# Shaping a nanobody against archaeal peptidyl-tRNA hydrolase

The target is peptidyl-tRNA hydrolase from Archaea: MYEQVIIIRNDLKMGKGKIAAQASHAAIQAFLHAEKICPDVVKKWMNEGQKKVVLKVNSESELLEVFKNANIEGLPVGLIRDAGRTQIASGTLTAVGIGPEKEEKISKITKDLKLL

The starting nanobody, numbered sequentially along its chain: QVQLQESGGGLVQAGGSLRLSCAASERNVVFPSMGWFRQAPGREREFLAQISWTGDNIYYAESVKDRTTISRDNAKNTVYLEMNNLNADDTGIYFCAASYLLDRRSESDYDYWGQGTQVTVSS

Modelled complex:
């Protein structure tokens, strides 16, 4: 089974619309990376229905640790910031996308994270 | 598709300075490594400098390290290259590049490339 995992900064208290937008950025960027490095995995994931799982972290350091671990494992990744305005400083990291890839490979990195 | 756009090239005097910028089109995307390369006439493209967005890692090619500064403005998703004390050997096309991976110095490790900007050093 193949999946894509999206990790959201829950500590930022983003509204539902912003969470959806940031998750969308993360999904697309990770997909674009995956198309370059593992196109066969992308094809299988697309044929299985593009499973996505949305998880949360509560700090920037937790988000970056997940990203760093995925990067070291050679997984497709996307690192997302908010260029928004009011409640969050411009350039704040908000989300990471990982995959698509085999669930077992991604789970090594995300097993202890909670569902959003 | 991500687009990288270099600016700031042109004609400069020997002994002068260049100041280049590279803006990425996707404002919400962070590239873990961004770098600068150049290609002099009749030579292979060479690495100049790399900066990691998620950490403090900056690396310069040995040939230019004492007169070169790479920096970034995360709010604008823009990377800058400053190089001082230019000479004729610095003439060439300067390229910005971005990688999905951390700490990359090899041309083959970069996923996106700008069109390049010409820098010509006059004597």
């Amino acid at each position: 089974m193949y999946e894509q995992v999206i990790i959201i900064r829950n500590d930022l208290k983003m509204g539902k619309g912003k969470i959806a937008a940031q998750a969308s950025h993360a999904a697309i960027q990770a997909f674009l990376h995956a198309e370059k490095i593992c196109p066969d995995v992308v094809k299988k994931w697309m044929n299985e229905g593009q499973k996505k799982v949305v998880l949360k972290v509560n700090s920037e350091s937790e988000l970056l640790e997940v990203f760093k671990n995925a990067n070291i494992e050679g997984l497709p990744v996307g690192l997302i910031r908010d260029a928004g305005r009011t409640q969050i400083a411009s350039g704040t990291l908000t989300a990471v996308g990982i995959g698509p890839e085999k669930e077992e490979k991604i789970s090594k990195i995300t097993k202890d994270l909670k569902l959003l | 598709q991500v687009q990288l756009q270099e600016s700031g090239g042109g004609l400069v005097q020997a002994g002068g300075s260049l100041r280049l910028s590279c803006a990425a089109s996707e404002r919400n995307v962070v590239f873990p490594s961004m770098g600068w390369f150049r290609q002099a006439p009749g030579r292979e493209r060479e690495f100049l400098a790399q900066i990691s967005w998620t950490g403090d890692n900056i690396y310069y090619a040995e040939s230019v390290k004492d007169r070169t500064t790479i920096s970034r403005d995360n709010a604008k998703n823009t990377v800058y290259l400053e190089m001082n004390n230019l000479n004729a050997d610095d003439t060439g096309i300067y390229f910005c590049a971005a990688s999905y991976l951390l700490d990359r110095r090899s041309e083959s490790d970069y996923d996106y490339w700008g069109q390049g900007t010409q820098v010509t050093v006059s004597s």

All structures here are models, so every effect on binding is a prediction, not a measurement.

## The CDR loops along the target's helix and strand

What happens with V to S at position 29 of the nanobody and Y to Q at position 100? Computed binding goes down. In the starting design, our baseline, V29 in CDR1 rests against the target's Q29. Y100 in CDR3 hydrogen-bonds to that glutamine and lies along a target helix, against Q29, H33 and K36. The variant has no reliable pose, but losing nonpolar surface at both positions is a plausible cause.

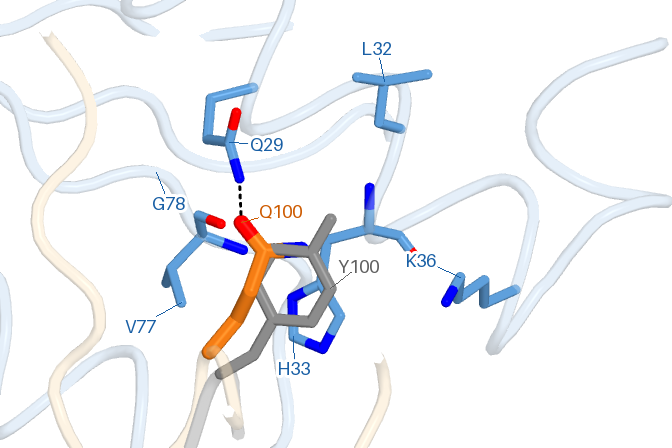
Y to Q at position 100 near the target's Q29, H33 and K36, with the old side chain gray, the new one orange and target residues blue. Only one of the repeated predictions is pictured each time, with dashes for its possible hydrogen bonds; the text goes by what most predictions agree on, which may be fewer bonds.

How about W to E at position 53 with Y to L at position 100? Again computed binding drops, and the model cannot place the nanobody with confidence. The baseline's W53, in CDR2, leans on the target's L93, a greasy partner for a charged glutamate. Leucine at 100 offers neither a ring nor a hydroxyl. Either mutation could be responsible.

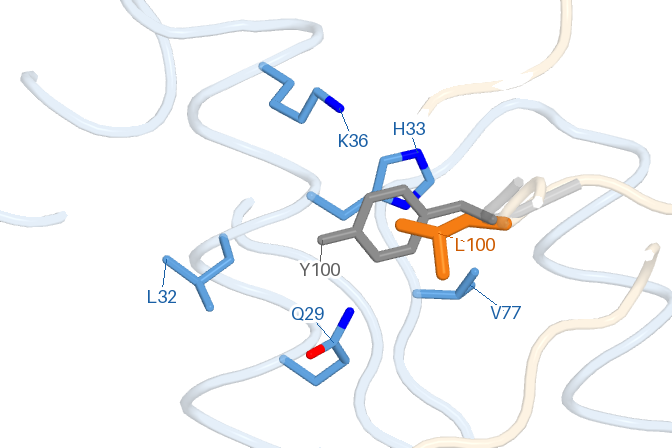
Y to L at position 100 beside the target's Q29, H33 and K36.

What do V to L at position 30 and L to M at position 101 do? Computed binding holds about level, so the baseline stays. Like valine, L30 makes a backbone hydrogen bond with the target's strand at L79 and sits against L79 and R81. In CDR3, L101 only grazes the target's H33 and N71, while the longer methionine settles against both and reaches G74, with no clear net benefit.

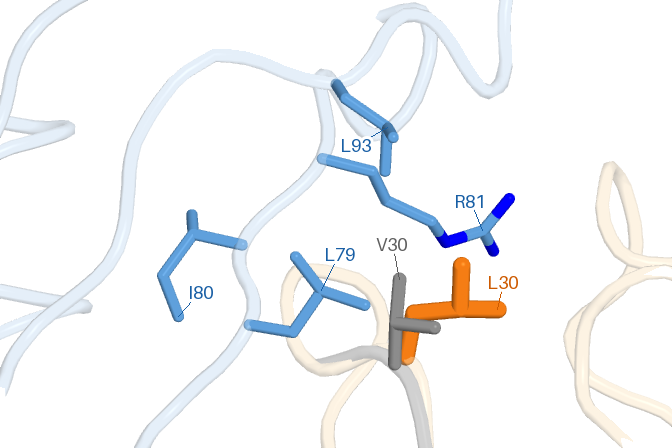
V to L at position 30 next to the target's L79, I80, R81 and L93.

Where does P to L at position 32, together with Y to V at position 100, lead? Computed binding falls. The baseline's P32 touches the target's F67, and its rigid ring may also hold CDR1 in shape. Valine at 100 is probably too short to cover the helix as tyrosine does. With no dependable pose, both explanations remain guesses.

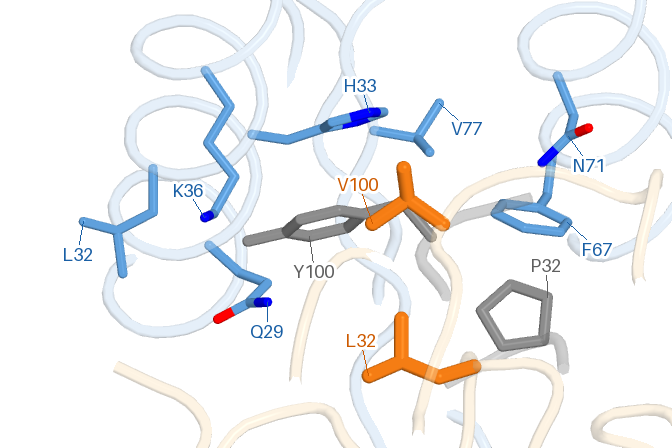
Y to V at position 100 and P to L at position 32, overlaid on the baseline's pose near the target's Q29, H33 and F67.

What about V to W at position 30 plus D to Y at position 111? The pair sends computed binding down and leaves the pose uncertain. In the baseline, V30 fits against the target's L79 and R81, and D111 in CDR3 lies against K36. Tryptophan may crowd a site that accepts leucine, while tyrosine removes a negative charge beside a lysine.

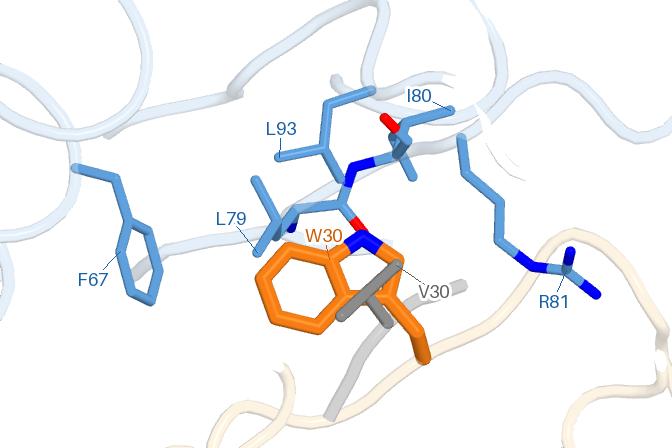
V to W at position 30, overlaid on the baseline's pose near the target's L79, R81 and L93.

## Around the target's H25, Q29 and K36

How does the design fare with N to T at position 28 and Y to F at position 100? Computed binding declines, with no trustworthy pose to inspect. The baseline's N28, in CDR1, hydrogen-bonds to the target's H25 and to the backbone of R81, a reach that threonine may lack. Phenylalanine keeps the ring at 100 but has no hydroxyl to offer the target's Q29.

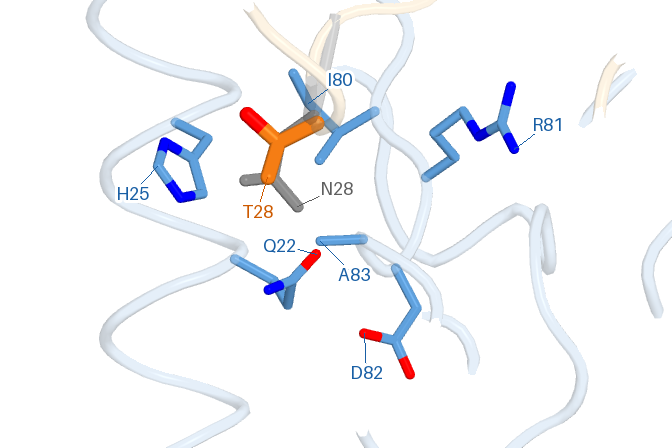
N to T at position 28 among the target's H25, R81 and A83.

What follows from Y to T at position 100 and L to N at position 102? Computed binding goes down here too, and the placement is unclear. Threonine has a hydroxyl but little of tyrosine's length or flat surface. The baseline's L102 only brushes the target's F67 and N71, though a polar asparagine may suit that phenylalanine less well.

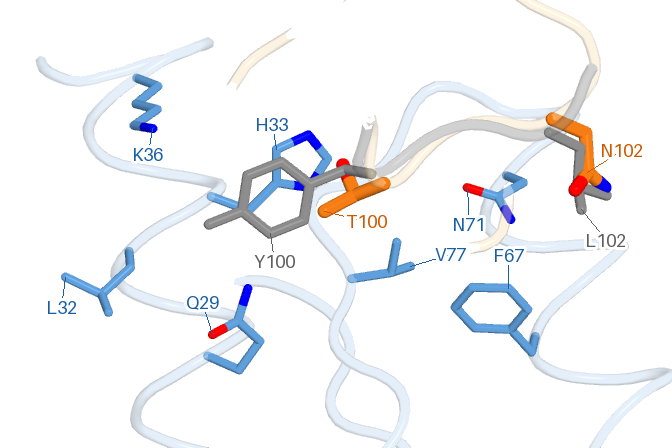
Y to T at position 100 and L to N at position 102, with the target's Q29, H33, F67 and N71.

What if D to T at position 111 comes with Y to T at position 112? Computed binding is essentially unchanged, and neither mutation is kept. Both original CDR3 residues touch the target's K36. T111 keeps that contact and adds a hydrogen bond through its backbone, T112 loses steady contact, and Y100 picks up the target's V77. Neither the charge at 111 nor the ring at 112 appears indispensable here.

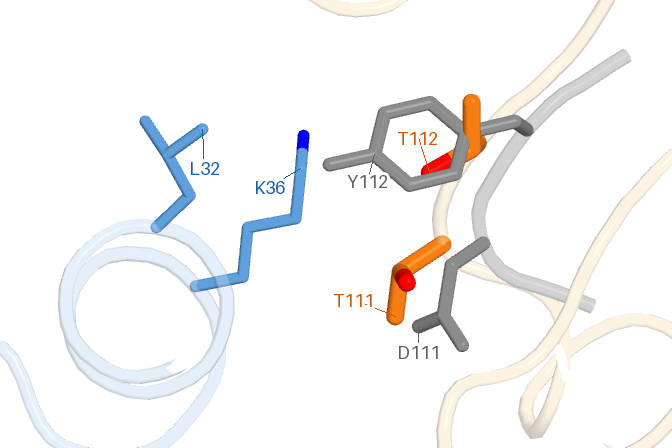
D to T at position 111 and Y to T at position 112 near the target's L32 and K36.

And N to F at position 28 with Y to H at position 100? Computed binding goes up, making this the new baseline. F28 gives up asparagine's side-chain hydrogen bonds but keeps the backbone pairing with the target's R81 and lies against H25 and A83, a reasonable berth for a flat ring. H100 still covers the target's Q29 and H33, loses K36 and the hydrogen bonds to Q29 and N71, and bonds to the backbone of V77. The binder's W53 also gains contact with the target's S90. The two mutations cannot be credited separately.

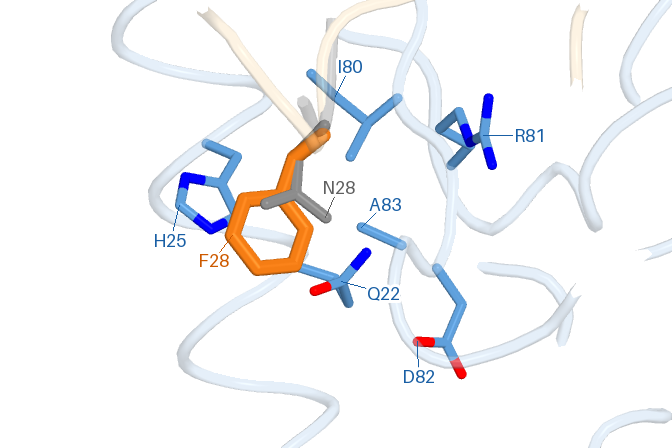
N to F at position 28 beside the target's H25, R81 and A83.

## The target's R81 and N71 and their neighbors

What comes of R to F at position 27 and S to R at position 106? Computed binding rises, and both mutations join the baseline. The binder's R27 rests on the target's A83, whereas F27 makes a backbone hydrogen bond to R81. Removing a positive charge near that arginine may help, since the two like charges sit close in the starting design. Position 106, in CDR3, has no steady target contact before or after, so its role is unexplained.

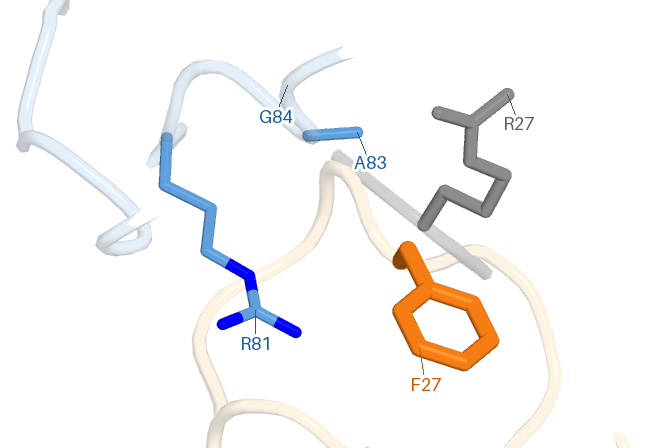
R to F at position 27 near the target's R81, A83 and G84.

How do L to I at position 101 and D to N at position 111 play out? They lower computed binding. In the current baseline, L101 touches the target's H33 and N71, but isoleucine, which branches closer to the backbone, keeps only N71. N111 stays against the target's K36 yet lacks the backbone hydrogen bond that D111 now makes there. Both losses may weaken the modeled hold on the helix.

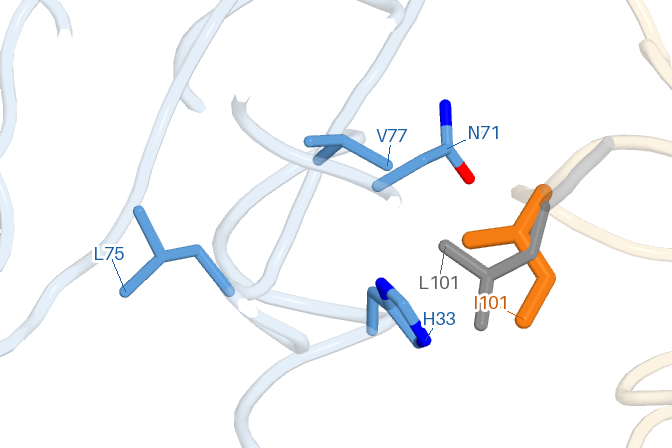
L to I at position 101 among the target's H33, N71, L75 and V77.

What is the effect of W to Y at position 53 alongside R to Q at position 104? Computed binding moves down. The baseline's W53 lies against the target's R81 and L93, while the smaller tyrosine only skims these and G91, suggesting that the broad indole fills the space better. In CDR3, R104's faint contact with the target's N71 also disappears with glutamine.

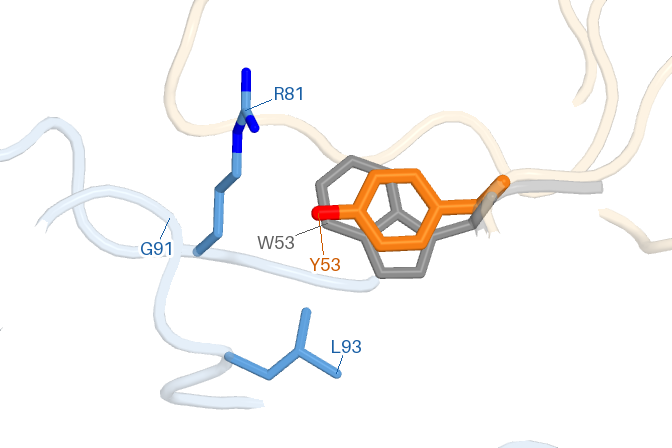
W to Y at position 53 facing the target's R81, G91 and L93.

What about R to L at position 104 and D to S at position 111? The result is a fall in computed binding that the contacts do little to explain. S111 keeps both the packing and the backbone hydrogen bond with the target's K36, and L104 loses only a glancing touch on N71. Both designs that replace R104 do worse, but each carries a second mutation.

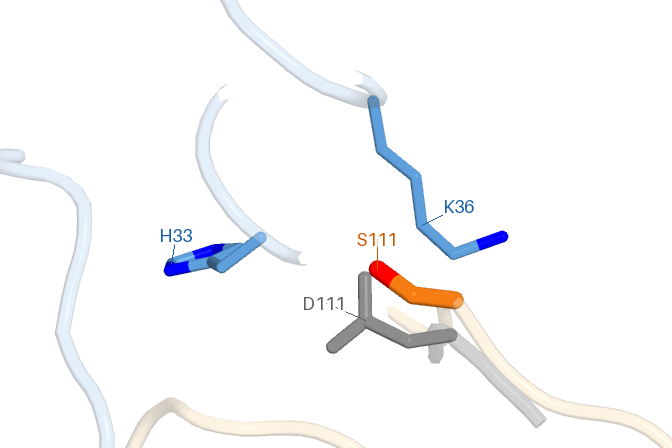
D to S at position 111 next to the target's H33 and K36.

## The target's F67, H33 and nearby residues

Where do L to F at position 102 and D to G at position 111 take the design? Computed binding goes down. The baseline's L102 now sits against the target's F67 and hydrogen-bonds to N71 through its backbone; F102 keeps only the F67 contact. Glycine, with no side chain, hardly meets the target's K36, and the binder's H100 loses the target's Q29. Together these changes suggest that CDR3 sits less snugly.

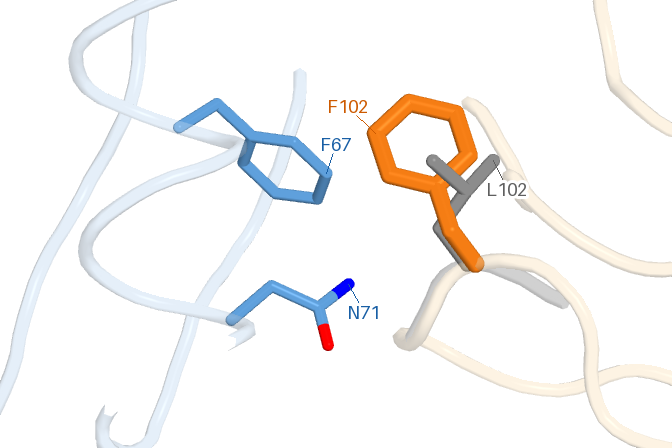
L to F at position 102 beside the target's F67 and N71.

What happens when P to L at position 32 is paired with L to S at position 101? Computed binding drops sharply, and no convincing pose emerges. In the baseline, P32 meets the target's F67 while L101 covers H33 and N71, a surface that serine is probably too small to span. Both designs with leucine at 32 lose their pose, which hints that the proline matters without proving it.

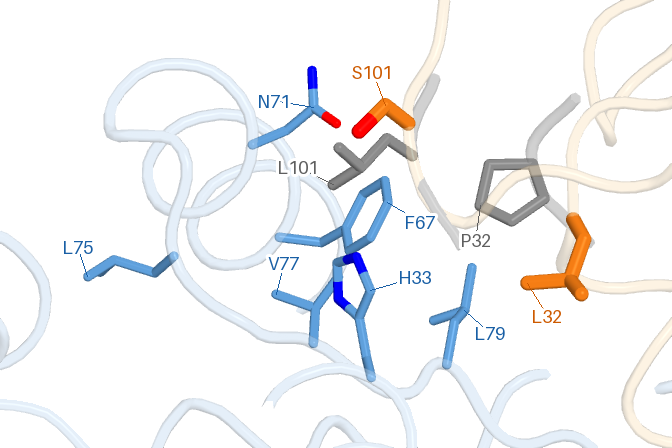
L to S at position 101 and P to L at position 32, overlaid on the baseline's pose near the target's H33, F67 and N71.

How about H to Y at position 100 with L to Y at position 101? Computed binding goes up, and both are kept. The restored Y100 trades histidine's hydrogen bond to the target's V77 backbone for one to Q29, and lies against H33 and V77. Y101 retains leucine's contacts with the target's H33 and N71, extends to G74, L75 and V77, and hydrogen-bonds to the backbones of G74 and L75. A long ring with a polar tip seems well suited to reaching that loop, though the gain belongs to the pair.

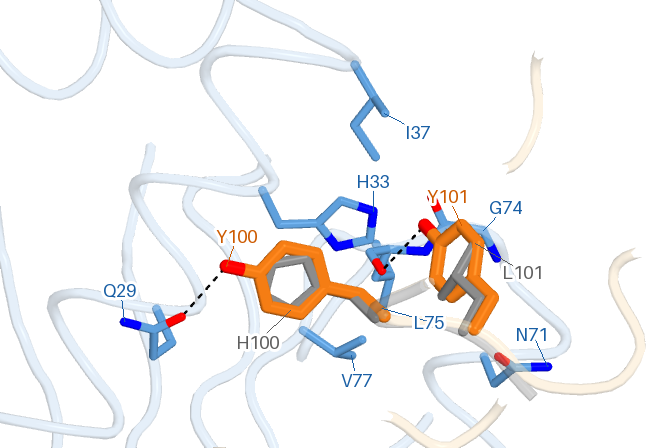
L to Y at position 101 and H to Y at position 100 among the target's Q29, H33, N71, G74, L75 and V77.

## What this target wants

That design is the best overall, with a confidently modeled interface and computed binding far above the start: QVQLQESGGGLVQAGGSLRLSCAASEFFVVFPSMGWFRQAPGREREFLAQISWTGDNIYYAESVKDRTTISRDNAKNTVYLEMNNLNADDTGIYFCAASYYLDRRRESDYDYWGQGTQVTVSS

It carries F27, F28, Y101 and R106, with position 100 back at its original tyrosine.

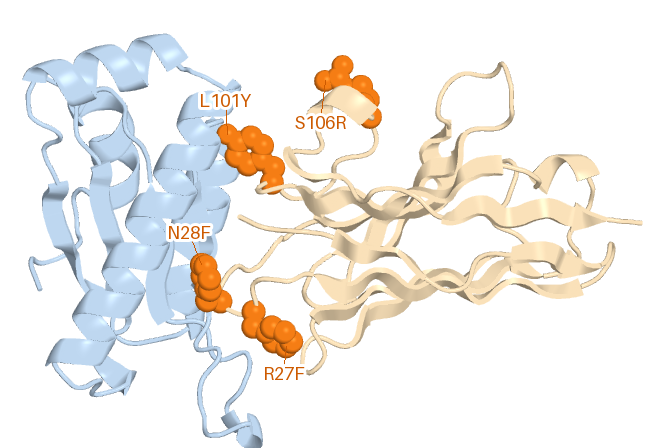
The final complex, with the target pale blue, the nanobody pale orange and side chains that differ from the start as orange spheres.

The predictions favor a CDR1 that pairs with the target's strand, through backbone hydrogen bonds from positions 27 and 28 to R81 and from 30 to L79. The preferred side chains are phenylalanine at 27 and 28, the latter against the target's H25 and Q29, valine at 29, valine or leucine at 30, and proline at 32 against F67. In CDR2, tryptophan at 53 covers the target's L93.

In CDR3, they favor a ring that can hydrogen-bond at 100, tyrosine or histidine, beside the target's H33. Tyrosine at 101 reaches the target's G74 and L75, leucine at 102 meets F67, and aspartate or threonine at 111 rests on K36.

The changes to avoid, by these predictions, are non-aromatic residues or phenylalanine at 100, serine or isoleucine at 101, great bulk at 30, glycine at 111, and replacing P32, W53 or R104. Because every design changes two positions at once, each of these preferences is an inference.